# A nanobody interface with holo-[acyl-carrier-protein] synthase

This site on holo-[acyl-carrier-protein] synthase from Erysipelothrix mixes acidic side chains with nonpolar groups across loops, helices and strands. A binder has to cover the nonpolar surface without stripping water from charged and polar groups that it cannot pair. Here, variants of a nanobody are each made from, and compared with, the best design so far. Every structure and outcome is computed, and none comes from a binding experiment.

Target sequence: MEHLNLQFQIKPGTDIVYMPRFIDKVDDARWITKILTPKEQTLFYRLQSPKRRLEFICGRFAAKEAYSKAKGVGIGEIDFLDVEILADDLGKPVSECMNVSISHDQDYALAMVIVYENI

Starting nanobody: EVQLQASGGGFVQPGGSLRLSCAASGAVSNTVKMGWFRQAPGKEREFVSAISPLANPRHYYADSVKGRFTISRDNSKNTVYLQMNSLRAEDTATYYCAWELRDPSGRNKIYWGQGTQVTVSS

Backbone model:
């Protein structure tokens, strides 16, 4: 009974990325390895078109920035490689770190994340 | 419920070494991050080191301990270690392990161990 905690904080984070800023980096393996985990890189390199690759990495970039904003103070610093965002059978982004949604429209990628923390 | 057992503290002379251990019991799937903090008398708890749970983990260190402390883990034992070398008097503190989990309902929580005392003195 004393360990039951029904209270929690809902911590949202958002980020938006102007994807053309990264057109010259989407083929740079050094940059890709700073942003994407090995499993994410597997998904990334399966994509055939440069547009879809740009959308993928910009979406993950936005989601990882949004996570950092939502998390705030935690156990030490948060690096892009601390966060892994894969896909379910329908292609929806999923992560063990947070609830995440990613959208693209024209030149922009947007991510929203929700972190639930017990008080 | 997750419980953390920290051990390995003790008394050591300057320049000596200690290895701290933090064993987690209970359901530790969906670990987000693990780490160590310390608190000296009259001071606020401060970050020491952290390690990510991924297969190719990232290692993080406070500037005051870089090059002297090494964090590692053994997933088969659900245990995190802090190897502390070249210990100094200012490393004297109670060391707390921390384990952040995301439960099946999607809620994050940081679990703290009881702490283990490290005393560095001549």
């Amino acid at each position: 009974m004393e360990h039951l905690n029904l209270q929690f904080q809902i911590k949202p984070g958002t980020d938006i990325v102007y994807m053309p800023r990264f057109i010259d980096k989407v083929d740079d393996a050094r940059w890709i390895t700073k942003i994407l985990t090995p499993k994410e890189q597997t998904l990334f390199y399966r994509l055939q078109s440069p547009k879809r690759r740009l959308e993928f990495i910009c979406g993950r970039f936005a989601a990882k920035e949004a996570y950092s904003k939502a998390k705030g103070v935690g156990i030490g610093e948060i690096d892009f490689l601390d966060v892994e965002i894969l896909a379910d059978d329908l292609g929806k982004p999923v992560s063990e770190c947070m609830n995440v949604s990613i959208s693209h429209d024209q030149d922009y990628a947007l991510a929203m994340v929700i972190v639930y923390e017990n008080i | 419920e997750v419980q953390l057992q920290a051990s390995g503290g003790g008394f050591v002379q300057p320049g000596g070494s200690l290895r701290l251990s933090c064993a987690a019991s209970g359901a530790v799937s969906n670990t987000v991050k693990m780490g160590w903090f310390r608190q000296a008398p009259g001071k606020e708890r401060e970050f020491v080191s952290a390690i990510s749970p991924l297969a190719n983990p990232r290692h993080y260190y406070a500037d005051s301990v870089k090059g002297r402390f090494t964090i590692s883990r053994d997933n088969s034992k659900n245990t995190v270690y802090l190897q502390m070398n070249s210990l100094r008097a200012e490393d004297t503190a109670t060391y707390y392990c921390a384990w952040e989990l995301r439960d099946p309902s999607g809620r994050n929580k940081i679990y703290w161990g009881q702490g283990t005392q490290v005393t560095v003195s001549s």

Numbering runs sequentially along each chain and follows no antibody scheme.

In the starting model, the binder's Lys33, Phe37, Ala98, Glu100 and Ile110 surround target Ile75, and Glu100 forms a salt bridge with target Lys71. Binder Lys33, Arg58 and Tyr60 meet an acidic patch that includes target Asp79 and Asp82. In CDR3, the backbone of Asn108 pairs with the target's C-terminal strand at Tyr116 and Asn118.

## CDR2 and the CDR3 strand pairing

The first variant combines A50M and L54G in CDR2 with N108Y. Binder Ala50 grazes target Ile75, Leu54 rests against target Asp82, and Asn108 lies against target Glu117. Predicted affinity decreases. The complex cannot be modelled reliably, so contacts do not explain the loss.

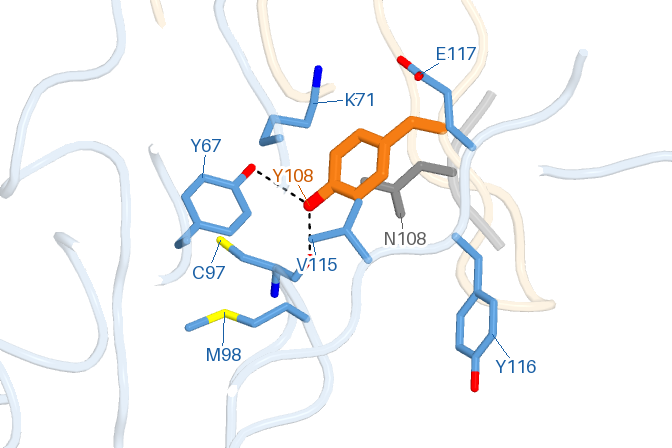
N108Y near target Tyr67, Lys71 and Glu117, with the old side chain in gray, the new one in orange and target residues in blue. Dashes in these pictures mark polar contacts in a single prediction; the discussion ignores those that don't recur across predictions.

N108Y alone replaces the same strand-pairing asparagine beside target Glu117. Predicted affinity is essentially unchanged, and the starting design stays. The binding geometry is again uncertain, but the comparison suggests that one or both CDR2 mutations cause the preceding loss.

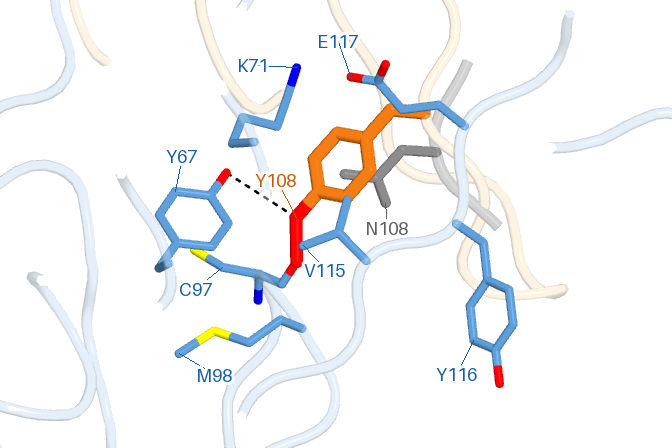
N108Y with target Tyr67, Cys97, Val115 and Glu117.

The next variant carries A50S, G106V and R107G. Binder Ala50 and Gly106 only brush target Ile75 and Tyr116, respectively, while Arg107 lies across target Phe8 and Tyr116. The result is a decrease in predicted affinity. No dependable structure emerges; uncovering the two aromatic rings may be costly, though the other mutations could also be responsible.

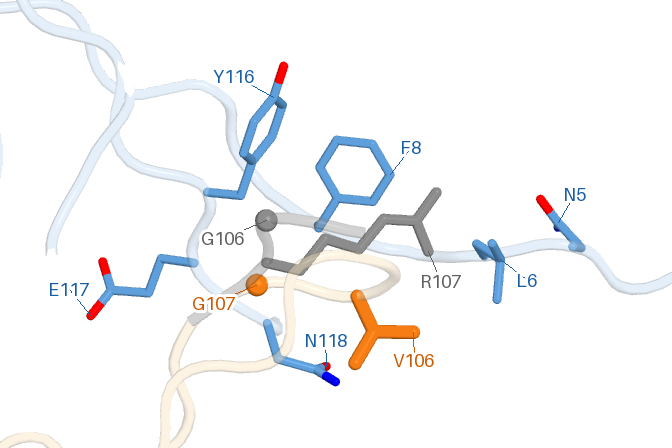
R107G and G106V near target Phe8, Tyr116 and Asn118.

P53V is then paired with N108Y. Binder Pro53, in CDR2, has no lasting contact with the target, and Asn108 sits along the target strand at Glu117. Predicted affinity increases, and both mutations are carried forward. Tyr108 keeps the backbone pairing, fits against target Lys71, Val115 and Glu117, and hydrogen bonds to target Tyr67 and the Cys97 backbone. Binder Ser52 also gains a hydrogen bond to target Asp82. Because tyrosine alone brings no gain, Val53 may act indirectly, letting the nanobody settle where the ring can make these contacts.

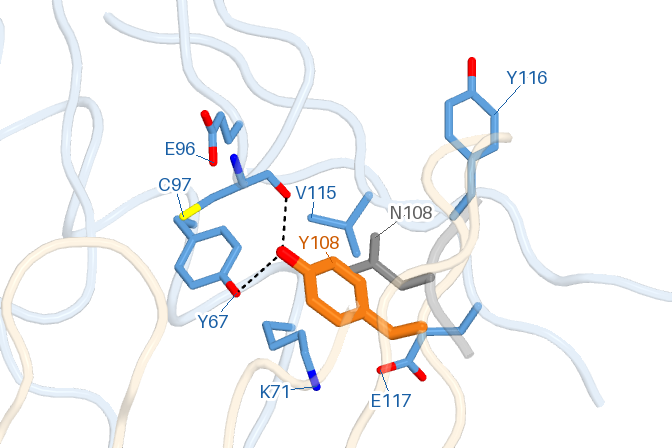
N108Y among target Tyr67, Lys71, Cys97 and Val115.

## CDR3 along the target's C-terminal strand

R107I replaces an arginine that now touches target Phe8, Tyr116 and Asn118 and hydrogen bonds to the backbone of target Asn5. The mutation increases predicted affinity and is kept. Ile107 gives up that bond but retains the other contacts and adds target Glu117. A compact nonpolar side chain probably suits the aromatic surface better than a flexible charged one, and β-branching may favor the extended backbone.

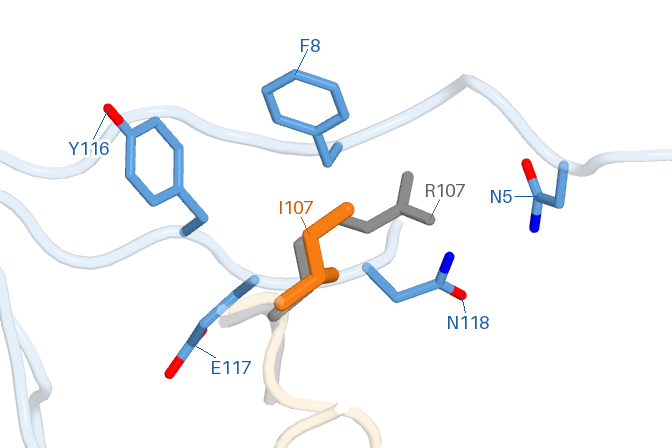
R107I beside target Asn5, Phe8 and Tyr116.

S105L alters a CDR3 serine with no persistent target contact. Predicted affinity increases, so Leu105 joins the best design so far. The leucine has no regular partner either, but binder Lys33 shows a salt bridge to target Asp82, and binder Glu100 no longer sits close to the like charge of target Glu117. An indirect effect on loop shape is plausible, though unproven.

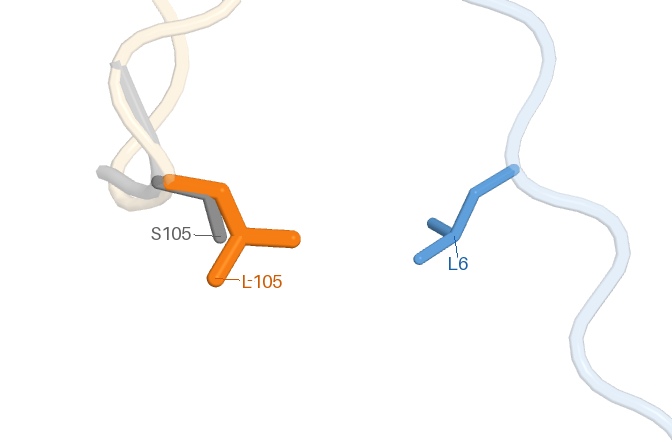
S105L with target Leu6.

Y108V exchanges the ring that reaches target Tyr67, Lys71, Cys97 and Val115 for a short branched side chain. Predicted affinity decreases sharply. Val108 retains only the backbone pairing and the contact with target Glu117, apparently lacking the reach and the hydroxyl that this pocket rewards.

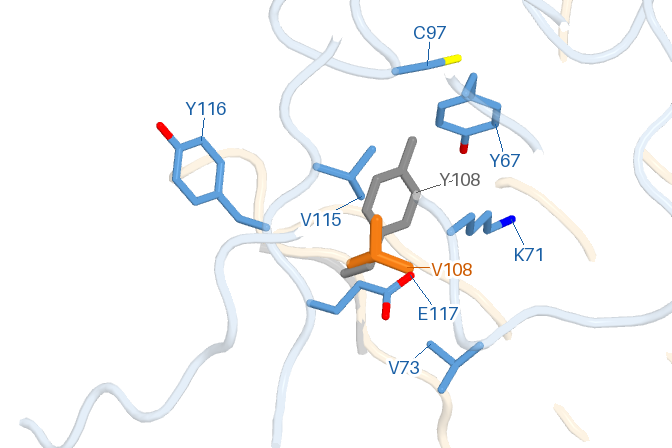
Y108V with target Tyr67, Lys71, Cys97 and Glu117.

Another variant combines I107R, Y108N and K109S. Binder Ile107 covers target Phe8 and Tyr116, Tyr108 occupies the pocket by target Tyr67, and Lys109 leans on target Asn118. A large decrease in predicted affinity follows. Arg107 still touches the aromatic pair and Ser109 hydrogen bonds to target Asn118, but Asn108 holds on by its backbone alone. The vacated pocket is a likely contributor, although this variant does not separate the mutations.

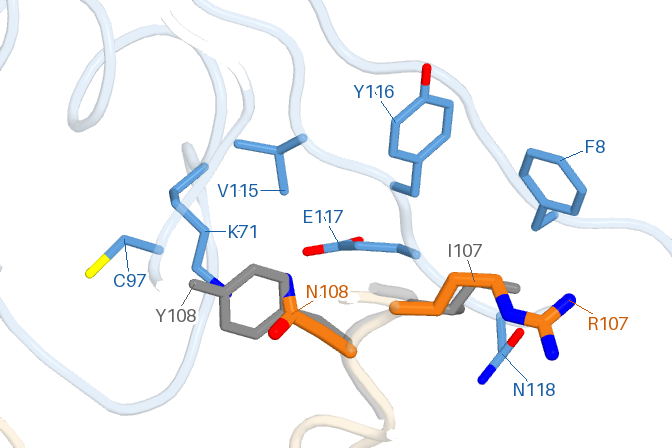
Y108N and I107R near target Phe8, Lys71, Val115 and Tyr116.

## Around target Asn118, Phe8 and Ile75

N56G and P57E in CDR2 come together with K109R. Binder Asn56 touches target Thr37, Pro57 has no stable partner, and Lys109 contacts target Asn118. Together they increase predicted affinity, and all three are retained. Arg109 adds a hydrogen bond to target Asn118, while Gly56 and Glu57 make no consistent contact. Binder Ala55 shifts from target Glu84 to Asp82, and the Lys33 salt bridge disappears. The gain could come from the new bond, a rearranged CDR2, or both.

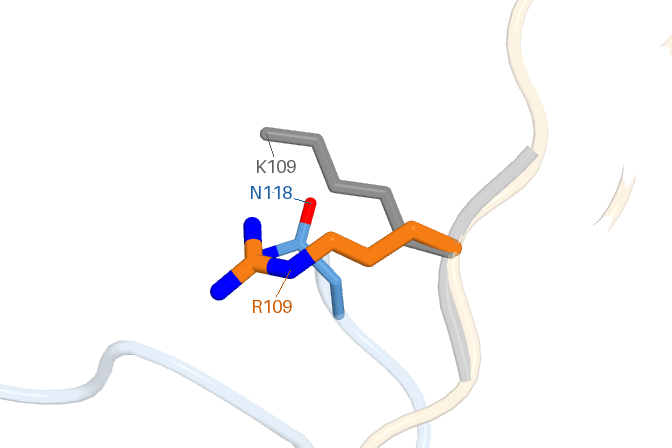
K109R beside target Asn118.

G35S and I107D change a CDR1 glycine at the fringe of target Ile75 and the isoleucine covering target Phe8 and Tyr116. Predicted affinity decreases greatly, and the nanobody's placement is unresolved. Aspartate would put a negative charge against aromatic rings and near target Glu117, a plausible penalty, but Ser35 may also contribute.

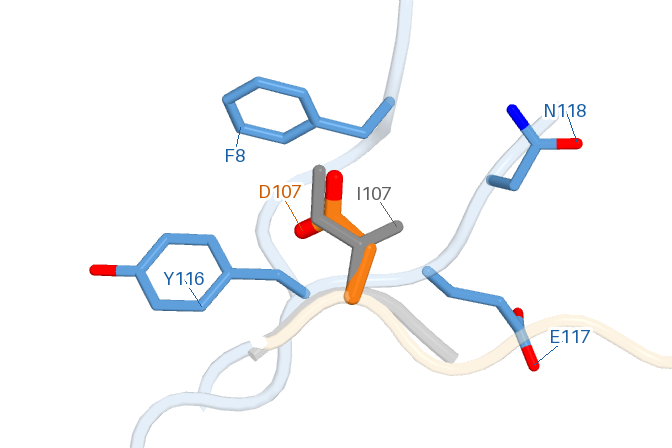
I107D, with the variant laid onto the earlier design's pose, near target Phe8, Tyr116 and Glu117.

E100K, G106V and R109S all fall in CDR3. Glu100 pairs with target Lys71 and touches Ile75, Gly106 skims target Tyr116, and Arg109 bonds to target Asn118. This set brings a steep decrease in predicted affinity, with no trustworthy model of the complex. Repulsion between binder Lys100 and target Lys71 is one possible cause, and strain from replacing the glycine is another.

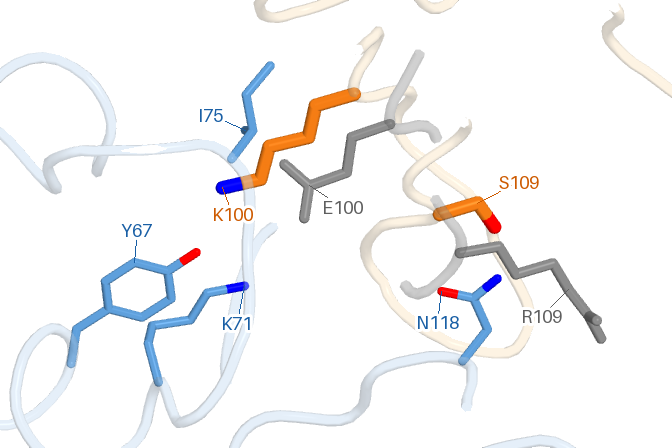
E100K and R109S with target Lys71, Ile75 and Asn118.

## Around target Tyr67, Asp82 and Glu96

Y108N by itself restores the starting residue in place of the tyrosine bonded to target Tyr67 and Cys97. Predicted affinity decreases by a wide margin. Asn108 preserves the strand pairing and touches target Val115 and Glu117, but loses Tyr67, Lys71 and Cys97. The tyrosine, neutral when added alone to the starting design, thus appears central in this background.

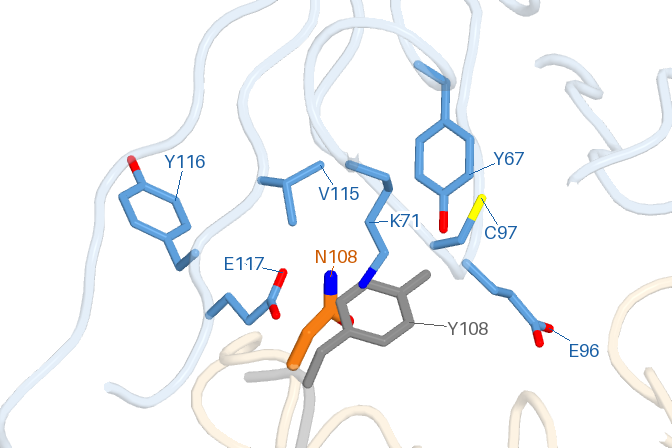
Y108N among target Tyr67, Lys71, Cys97 and Val115.

A55E, E100Y and I110L are introduced together. Binder Ala55 abuts target Asp82, Glu100 bridges to target Lys71, and Ile110 lies over target Gly74 and Ile75. Predicted affinity decreases strongly. The new contacts cannot be assigned with confidence, but an added carboxylate near target Asp82 and Glu84, the removed salt bridge and an altered fit at Ile75 could each play a part.

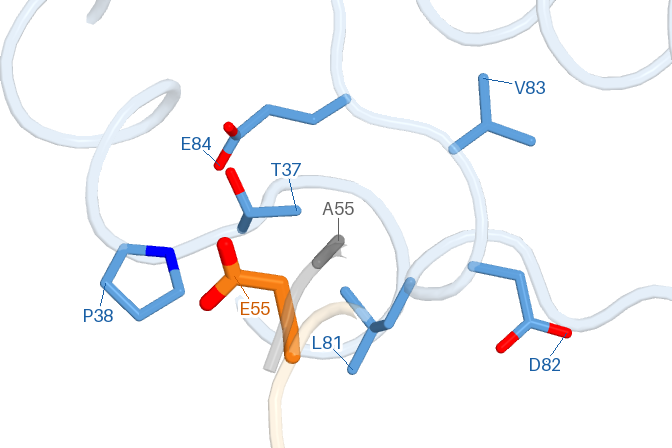
A55E near target Thr37, Asp82 and Glu84.

S52Y, A55D and Y108I replace two binder residues that contact target Asp82, the serine through a hydrogen bond, and the tyrosine that reaches target Tyr67. The decrease in predicted affinity is large, and no clear binding mode is found. Isoleucine cannot supply the tyrosine's side-chain hydrogen bonds, while the CDR2 mutations may crowd or repel Asp82.

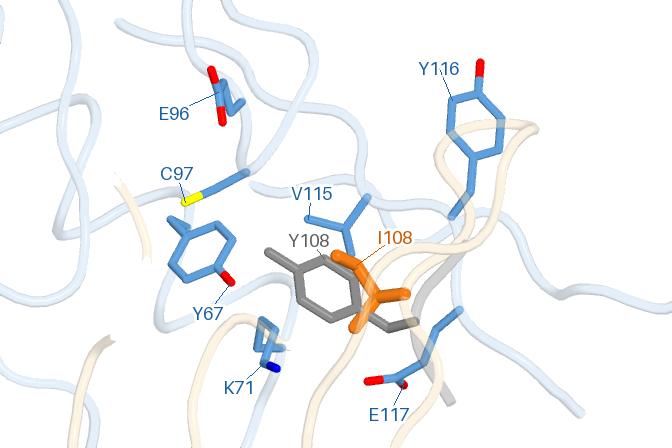
Y108I with target Tyr67, Lys71, Cys97 and Val115.

G106S adds a small polar side chain where the binder only just meets target Tyr116. Predicted affinity decreases sharply, even though Ser106 hydrogen bonds to the backbone of target Glu96. Binder Leu54 moves from target Glu96 and Cys97 to Asp82, and binder Glu100 again approaches target Glu117. Glycine may permit a turn that other residues distort, consistent with the losses in both variants containing G106V.

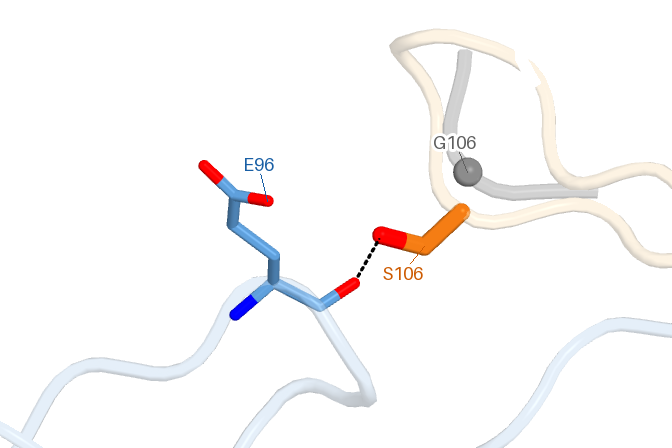
G106S beside target Glu96.

## The whole interface

The best design overall carries P53V, N56G, P57E, S105L, R107I, N108Y and K109R. Its predicted affinity is far higher than that of the starting nanobody, and its interface is modelled with confidence.

Final nanobody: EVQLQASGGGFVQPGGSLRLSCAASGAVSNTVKMGWFRQAPGKEREFVSAISVLAGERHYYADSVKGRFTISRDNSKNTVYLQMNSLRAEDTATYYCAWELRDPLGIYRIYWGQGTQVTVSS

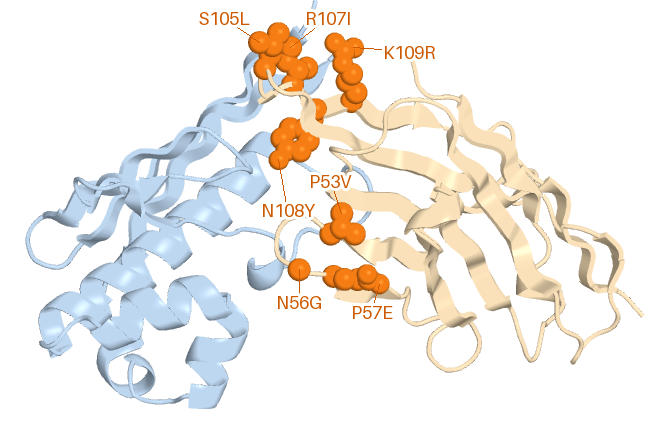
The final complex, with the target in pale blue, the binder in pale orange and side chains that differ from the start as orange spheres.

The predictions favor a CDR3 that pairs its backbone with the target's C-terminal strand. Binder position 107 does best with a nonpolar side chain against target Phe8 and Tyr116. Position 108 does best with tyrosine, which spans the pocket and bonds to target Tyr67 and Cys97, although its benefit is seen only in designs that also carry Val53. Glycine at 106 and leucine at 105 seem to help through loop shape, and Arg109, never tested alone, offers a hydrogen bond to target Asn118.

The favored designs also keep binder Lys33, Phe37, Ala98 and Ile110 around target Ile75, the acidic Glu100 opposite target Lys71, and the hydroxyls of Ser52 and Tyr60 on target Asp82. The predictions argue most directly against a smaller side chain at binder position 108 or replacing Gly106. On the weaker evidence of combined mutations, they also disfavor acids at 55 or 107, bulk at 52, and loss of the negative charge at 100.